Mutations in a minibinder against a Chloroflexota glycosyltransferase family 1 protein

Sequence of the target glycosyltransferase: MEMIKVNVLTEYKSPNSAAFNLPLISYKHDLKDVGIDIKIIYKISSDIFNCDVLFINSKFFRKDWGEDGAEVFSFLNQAKSKTNYVAWFDITDSTGTCQFQVLPYVDKYYKSQLLKDRNLYTQKMYGSRIYTDYYYKSNSVTDEEPLYSDIDFNIEYLDKLRVSWNSGLGHYSQSLIGDMRKNVYRNSGRMLSMEIPHSWVSPNLDREIDFSARFGISYKRQTVRYQREQIKKLIPEISGLSKLTRKKYFSELSKSKLMIAPFGFGEITLREFEGFISGCLILKPNMQHIETWPNFYLSNKTIIEHEWDLSDFIEKLENCYTEYSDYLDVARNGQNVYKKYVNPLTGAELFVERIVAILSDIKDGISAED

Sequence of the 72-residue starting binder: SEAKKLIKALFASMKQFQDYVKEEGDVDPQEFREFLELILEIINELIKEIKKTGNGDEVFEFFKDELEKFLN

Predicted structure:
Amino acid sequence: MEMIKVNVLTEYKSPNSAAFNLPLISYKHDLKDVGIDIKIIYKISSDIFNCDVLFINSKFFRKDWGEDGAEVFSFLNQAKSKTNYVAWFDITDSTGTCQFQVLPYVDKYYKSQLLKDRNLYTQKMYGSRIYTDYYYKSNSVTDEEPLYSDIDFNIEYLDKLRVSWNSGLGHYSQSLIGDMRKNVYRNSGRMLSMEIPHSWVSPNLDREIDFSARFGISYKRQTVRYQREQIKKLIPEISGLSKLTRKKYFSELSKSKLMIAPFGFGEITLREFEGFISGCLILKPNMQHIETWPNFYLSNKTIIEHEWDLSDFIEKLENCYTEYSDYLDVARNGQNVYKKYVNPLTGAELFVERIVAILSDIKDGISAED
Amino acid sequence: SEAKKLIKALFASMKQFQDYVKEEGDVDPQEFREFLELILEIINELIKEIKKTGNGDEVFEFFKDELEKFLN
């Protein structure tokens, strides 16, 4: 049986690219066993179009949008004419940061997380993000250099939008050395043996710290910073929010009942994965607007959610640590779901199924345009 | 070049470990062993690259330059 050849045009320097590339490289052999031959390519060459399907990581072109993106559109026109199927993978941080100008040139547009209601992409959003727009509208928070989401696109192309995979599949560094191995990849393009999460701390009733709140507030954009600042004001002992070394941070997490995991530049952050590894109950702003795979954010099942206006934040926070025994199963469920997807056996099977589904969908999308 | 990227990654790793030691004030013997194993993996990749390209003199000169920067 002939192999399906997939060329992946990508880069390795950004954290999001490293996270995107990791499962493709780690499970390359498992993919090959089911007839999918992945080739990771860091530079455009004459051989780039020698494939059945071309995957394009959006970050490869992140510096090429000057001069109206002439270089990017030139490449996409060649890809369209020389490759049977072209898929764009938007790996930016939020549901709202997009490159929809590529939609006319690609068969499918994949994103790590999408707005569940695709029609929301037709609404002009302050700060490009649904939550930054929320704070702009509800609290008159503004940015010094405001940006809005781009709504100038053909609404029919929303049918091309699909979910790729959660960046958490590539965010599982527990140790200094594991983080260093990731940085070697980001500095060299050479993927050494990567640390797989292996020192899981089970949720337990003996945890002596009520909550961990080591999130930073150093965002230049006021609409991004606002949520974190308001949470800081509600927490009476803000002095425990100074930065810790990695070793001390994970030591604190292993002794903490819960972790406060606010939004950053995106809704999905590294913090919830660190919390899952450490067995923390995760308290996170409402995630009901997001579609992602795997979905680690099941309200009252894997995480606890609070409202964006923080009207219930103190009540939720205090209930979580004072009635902690009632939430222990939520912490366990969150950890177990994450563990399943990053385990090298079960995670490989699940990721292979995802890639098979993606490739099938790319082909069906072409047929649907008859 | 690929070899130069590996050398830069080597010294970035050394700097990161140096900063860790300064912040923690001690070194876990297992962490130090794992650091040395990482250094060995990078060196092995560098050796493969030198054998592939045959540019050892250029690579050694670059290594020396980066080492001098690291020490200053």

All structures and outcomes described here are computed predictions that have not been verified by measurement.

The first candidate changed binder glutamate 45 to phenylalanine and glutamate 49 to proline, both in helix 2. The pair was predicted to be harmless but brought no gain, so the starting design remained the current lead. Both glutamates had formed salt bridges with target Arg190. Phe45 instead lay against target Arg190 and Leu192, while Pro49 made no lasting contact. Binder Glu2 took up a salt bridge to the same arginine, which may have compensated.

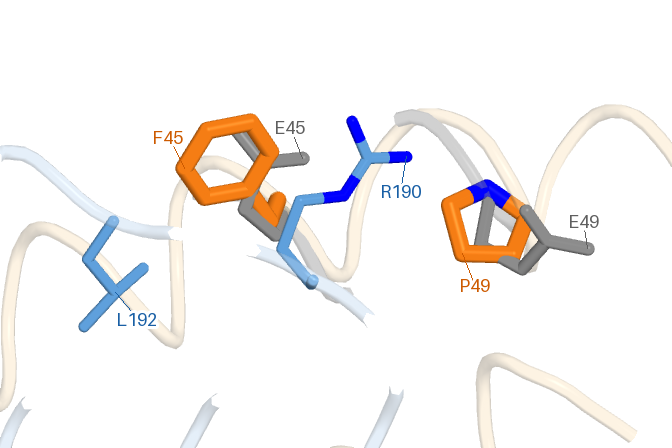
Glutamate 45 to phenylalanine and glutamate 49 to proline, with old side chains in gray, new ones in orange, and target Arg190 and Leu192 in blue. Only one of the repeated predictions is pictured each time, with dashes for its possible hydrogen bonds; a bond that most other predictions lack is treated as absent in the text.

Glutamine 16 to arginine, in helix 1, was combined with glutamate 34 to serine, in helix 2. The predicted effect was positive, and this candidate became the current lead. Gln16 had rested on target Leu176 and Met180 and hydrogen-bonded to Asn183. Arg16 kept the nonpolar contacts and exchanged the hydrogen bond for a salt bridge to target Asp179, although it lay near the like charge of target Arg246. Ser34 still touched target Ile177, as binder Phe17, Phe35 and Leu38 now did too, with Phe17 leaving target Leu176. Either the new charge pair or the fuller packing could account for the gain.

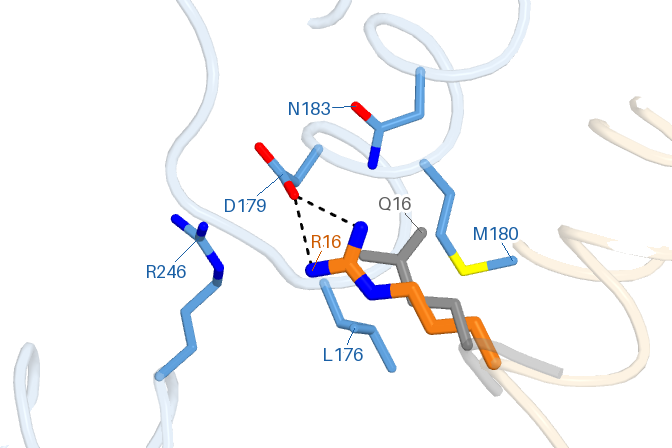
Glutamine 16 to arginine, with target Leu176, Asp179, Met180, Asn183 and Arg246.

Leucine 6 to arginine with glutamate 41 to glutamine gave a large predicted loss. In the current lead, Leu6 of helix 1 lay against target Ser188 and Arg190. Glu41 of helix 2 formed a salt bridge with target Arg181, touched Leu192 and made hydrogen bonds to Ser193, including its backbone. The candidate could not be placed reliably on the target. Plausibly, neutral glutamine gave up the charge pairing while Arg6 was repelled by target Arg190.

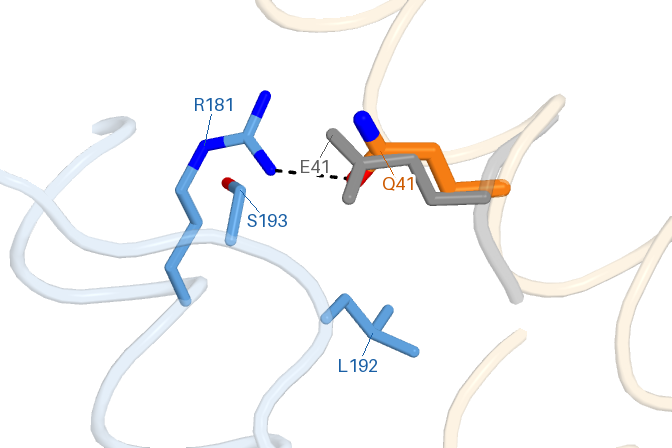
Glutamate 41 to glutamine, with target Arg181, Leu192 and Ser193.

Two helix 1 mutations, leucine 6 to lysine and phenylalanine 17 to lysine, were together predicted to be very harmful. No dependable binding arrangement emerged. Since Phe17 had contacted target Ile177, the pair may have put one positive charge against a hydrophobic surface and another beside target Arg190.

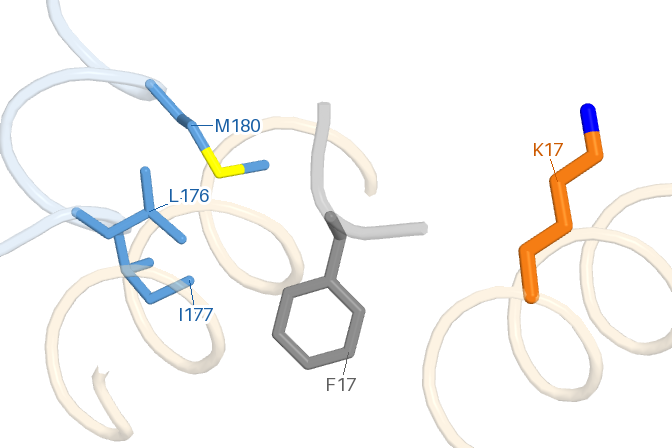
Phenylalanine 17 to lysine, superimposed on the current lead's pose, with target Leu176, Ile177 and Met180.

When leucine 6 to lysine was paired with glutamate 41 to arginine, the predicted effect was strongly negative. The binder's position was again uncertain, so new contacts could not be assigned. Both mutations added positive charge at sites that had faced target arginines, Arg190 and Arg181, making repulsion a likely cause.

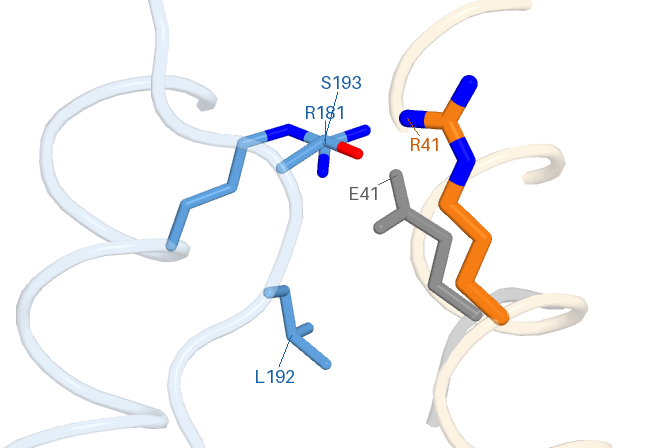
Glutamate 41 to arginine, superimposed on the current lead's pose, with target Arg181, Leu192 and Ser193.

Glutamate 31 to valine and glutamate 41 to tryptophan, both in helix 2, produced a predicted loss. Position 31 traded a salt bridge with target Lys247 for contact with Ile177. Trp41 spread over target Arg190, Met191 and Leu192 but lacked the glutamate's bonds to Arg181 and Ser193. Binder Phe17, Phe35 and Leu38 all left target Ile177, although Leu38 reached target Val184. The added nonpolar surface apparently did not repay these losses.

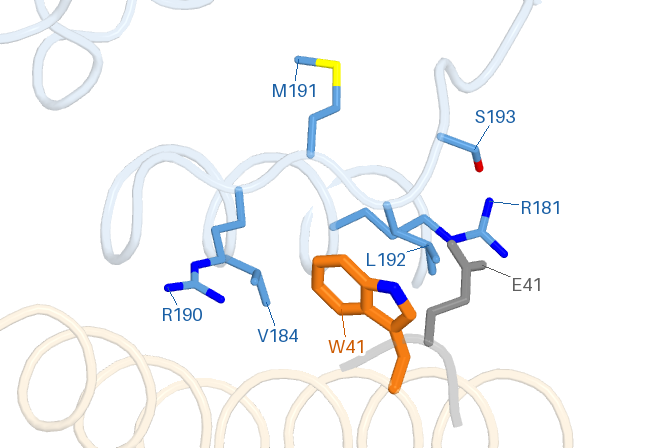
Glutamate 41 to tryptophan, with target Arg181, Arg190, Met191, Leu192 and Ser193.

A candidate carrying leucine 6 to valine and arginine 16 to asparagine was predicted to be harmful. The smaller Val6 touched target Arg190 but no longer Ser188. Asn16 retained only target Met180, giving up Leu176 and the Asp179 salt bridge. A new bridge from binder Glu2 to target Arg190 did not appear to make up for the shorter reach of both side chains.

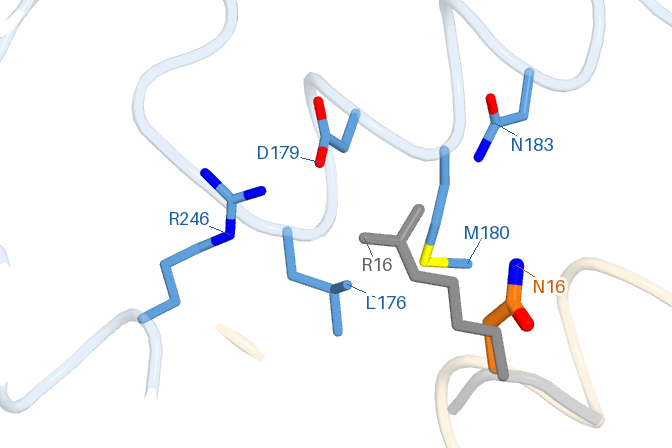
Arginine 16 to asparagine, with target Leu176, Asp179 and Met180.

Near the ends of the binder, glutamate 2 to valine and asparagine 72 to glutamine yielded a predicted gain, and both entered the current lead. Position 2, in helix 1, only grazed target Ser188 and Arg190 before and after, and the terminal residue 72 had no persistent partner on the target in either form. The contacts did not explain the improvement.

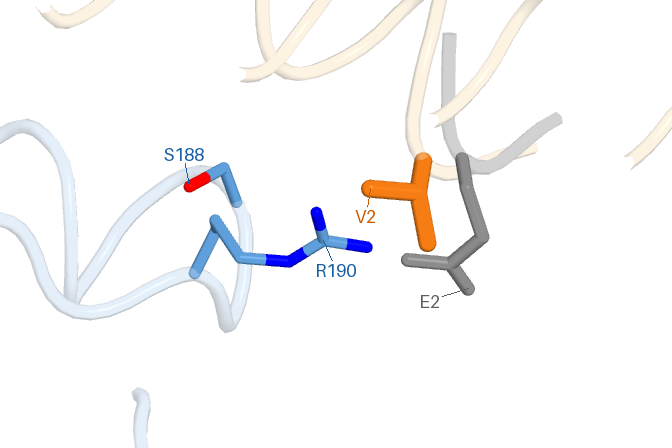
Glutamate 2 to valine, with target Ser188 and Arg190.

For arginine 16 to lysine with leucine 38 to tryptophan, the predicted loss was large. Lys16 stayed against target Leu176 and Met180 but did not pair with Asp179, suggesting that positive charge alone could not replace arginine's longer reach and forked tip. In helix 2, Trp38 kept the leucine's contacts with target Ile177, Met180 and Arg181 and added Val184 and Leu192. Some contacts appeared elsewhere, but binder Phe17 and Ser34 lost target Ile177, and binder Leu6 lost target Ser188. The bulky ring may have disturbed the fit of the helices.

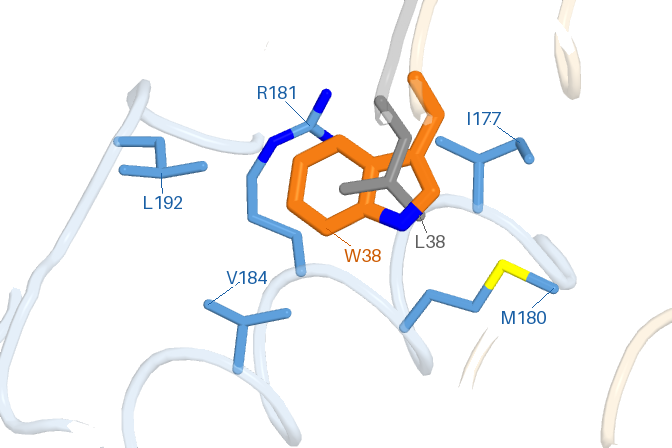
Leucine 38 to tryptophan, with target Ile177, Met180, Arg181, Val184 and Leu192.

Arginine 16 to tyrosine with glutamate 31 to arginine had a strongly negative predicted effect. Tyr16 preserved packing against target Leu176 and Met180 but could form no salt bridge with Asp179, a probable contributor to the loss. Position 31 remained peripheral, brushing target Ile177 and Lys247 as glutamate, and Leu176 and Ile177 as arginine. Binder Phe17 shifted from target Ile177 to Leu176.

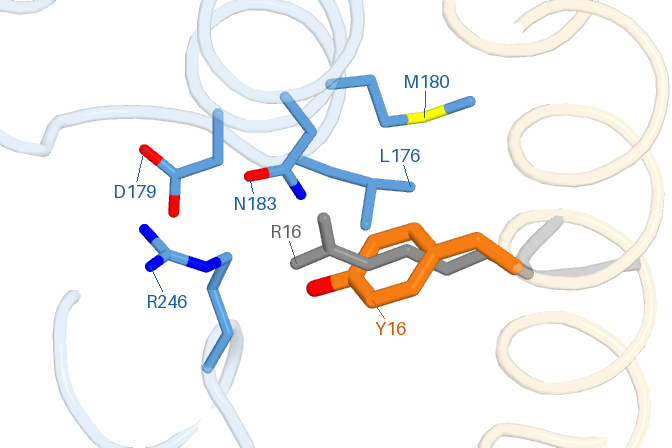
Arginine 16 to tyrosine, with target Leu176, Asp179 and Met180.

The combination of leucine 6 to isoleucine and glutamate 41 to lysine was predicted to be very harmful. Ile6 touched target Arg190, whereas the current lead's leucine touched Ser188. Lys41 still met target Leu192, but lost the Ser193 hydrogen bonds and set a positive charge beside its former partner, Arg181. Binder Leu38 also lost contact with that arginine, consistent with local repulsion.

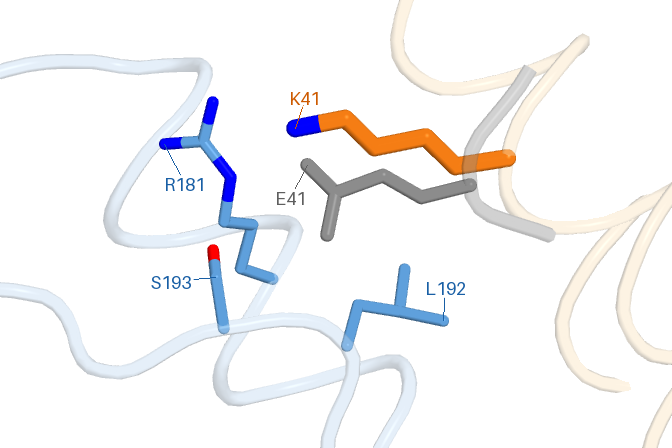
Glutamate 41 to lysine, with target Arg181, Leu192 and Ser193.

Changing tyrosine 20 to tryptophan and glutamate 41 to leucine led to a large predicted loss. Trp20, in helix 1, lay on target Leu176 as the tyrosine had. Leu41 scarcely reached target Arg181 and no longer engaged Leu192 or Ser193. The missing carboxylate was thus the likelier cause, although the two mutations were not separated.

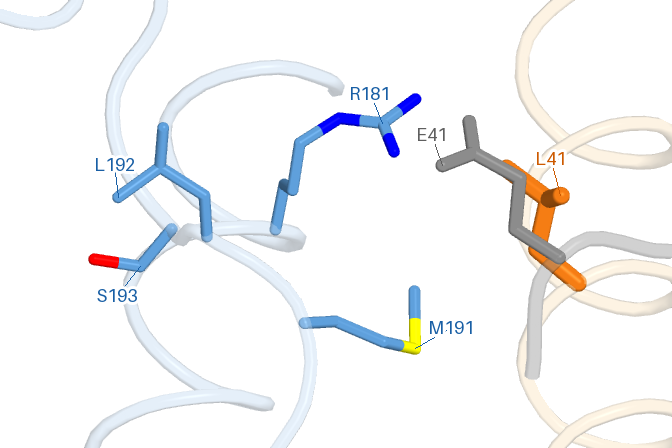
Glutamate 41 to leucine, with target Arg181, Met191, Leu192 and Ser193.

With tyrosine 20 to phenylalanine and glutamate 45 to leucine, the predicted effect was negative. Phe20 maintained contact with target Leu176, while Leu45 exchanged the salt bridge to target Arg190 for packing against Leu192. Removal of Glu45 had been tolerated in the first candidate, perhaps because binder Glu2 could step in. Here Val2 touched the arginine but offered it no opposite charge.

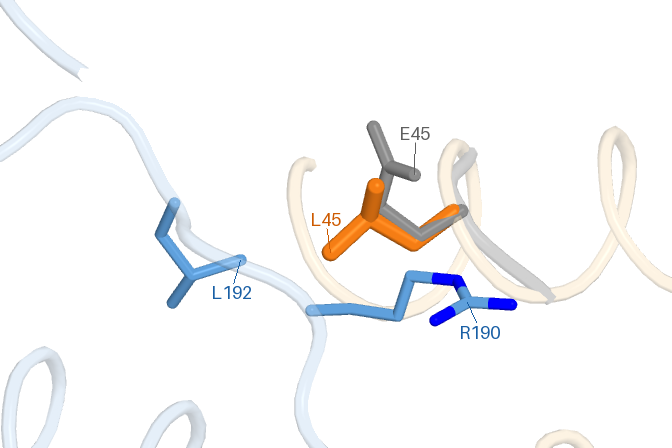
Glutamate 45 to leucine, with target Arg190 and Leu192.

Glutamine 30 to lysine and lysine 52 to arginine, both in helix 2, were together predicted to be helpful and were kept. Neither position made sustained contact with the target before or after, so the interface offered no direct explanation.

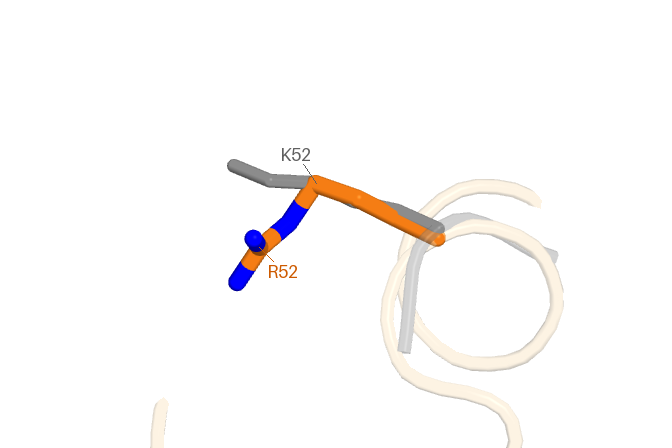
Lysine 52 to arginine, with no target residue near enough to be shown.

This candidate was the best overall, with a large predicted gain over the starting design. It carried glutamate 2 to valine, glutamine 16 to arginine, glutamine 30 to lysine, glutamate 34 to serine, lysine 52 to arginine and asparagine 72 to glutamine.

Sequence of the final binder: SVAKKLIKALFASMKRFQDYVKEEGDVDPKEFRSFLELILEIINELIKEIKRTGNGDEVFEFFKDELEKFLQ

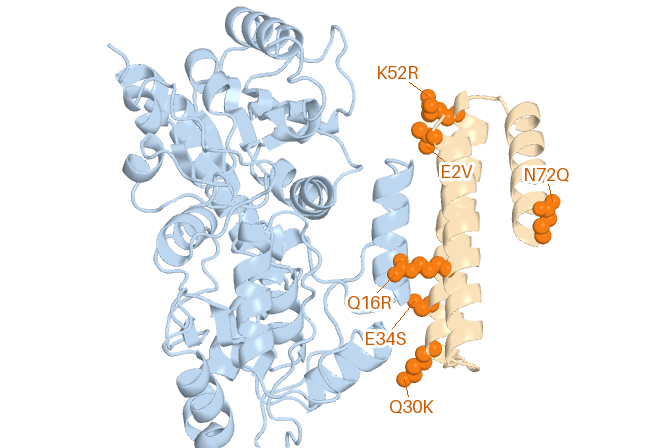
The final complex, with the target in pale blue, the binder in pale orange and side chains that differ from the start as orange spheres.

Overall, the predictions favored two helices presenting a hydrophobic center bordered by matched charges. Binder Phe17, Tyr20, Phe35 and Leu38, joined by the small Ser34, covered target Leu176, Ile177 and Met180, while binder Ala9 and Ile42 met target Val184. Binder Lys5 and Leu6 rested on target Ser188, and the lysine hydrogen-bonded to target Tyr12. The preferred charges were arginine at 16 for target Asp179, glutamate at 41 for target Arg181 and Ser193, and, less strictly, glutamates at 45 and 49 for target Arg190. Because mutations came in pairs, individual contributions remained inferences, but every candidate that replaced Leu6, Arg16 or Glu41 gave a predicted loss. The predictions also argued against positive charge at binder positions 6, 17 and 41, against a bulky ring at 38, and generally against trading salt bridges for extra nonpolar contact.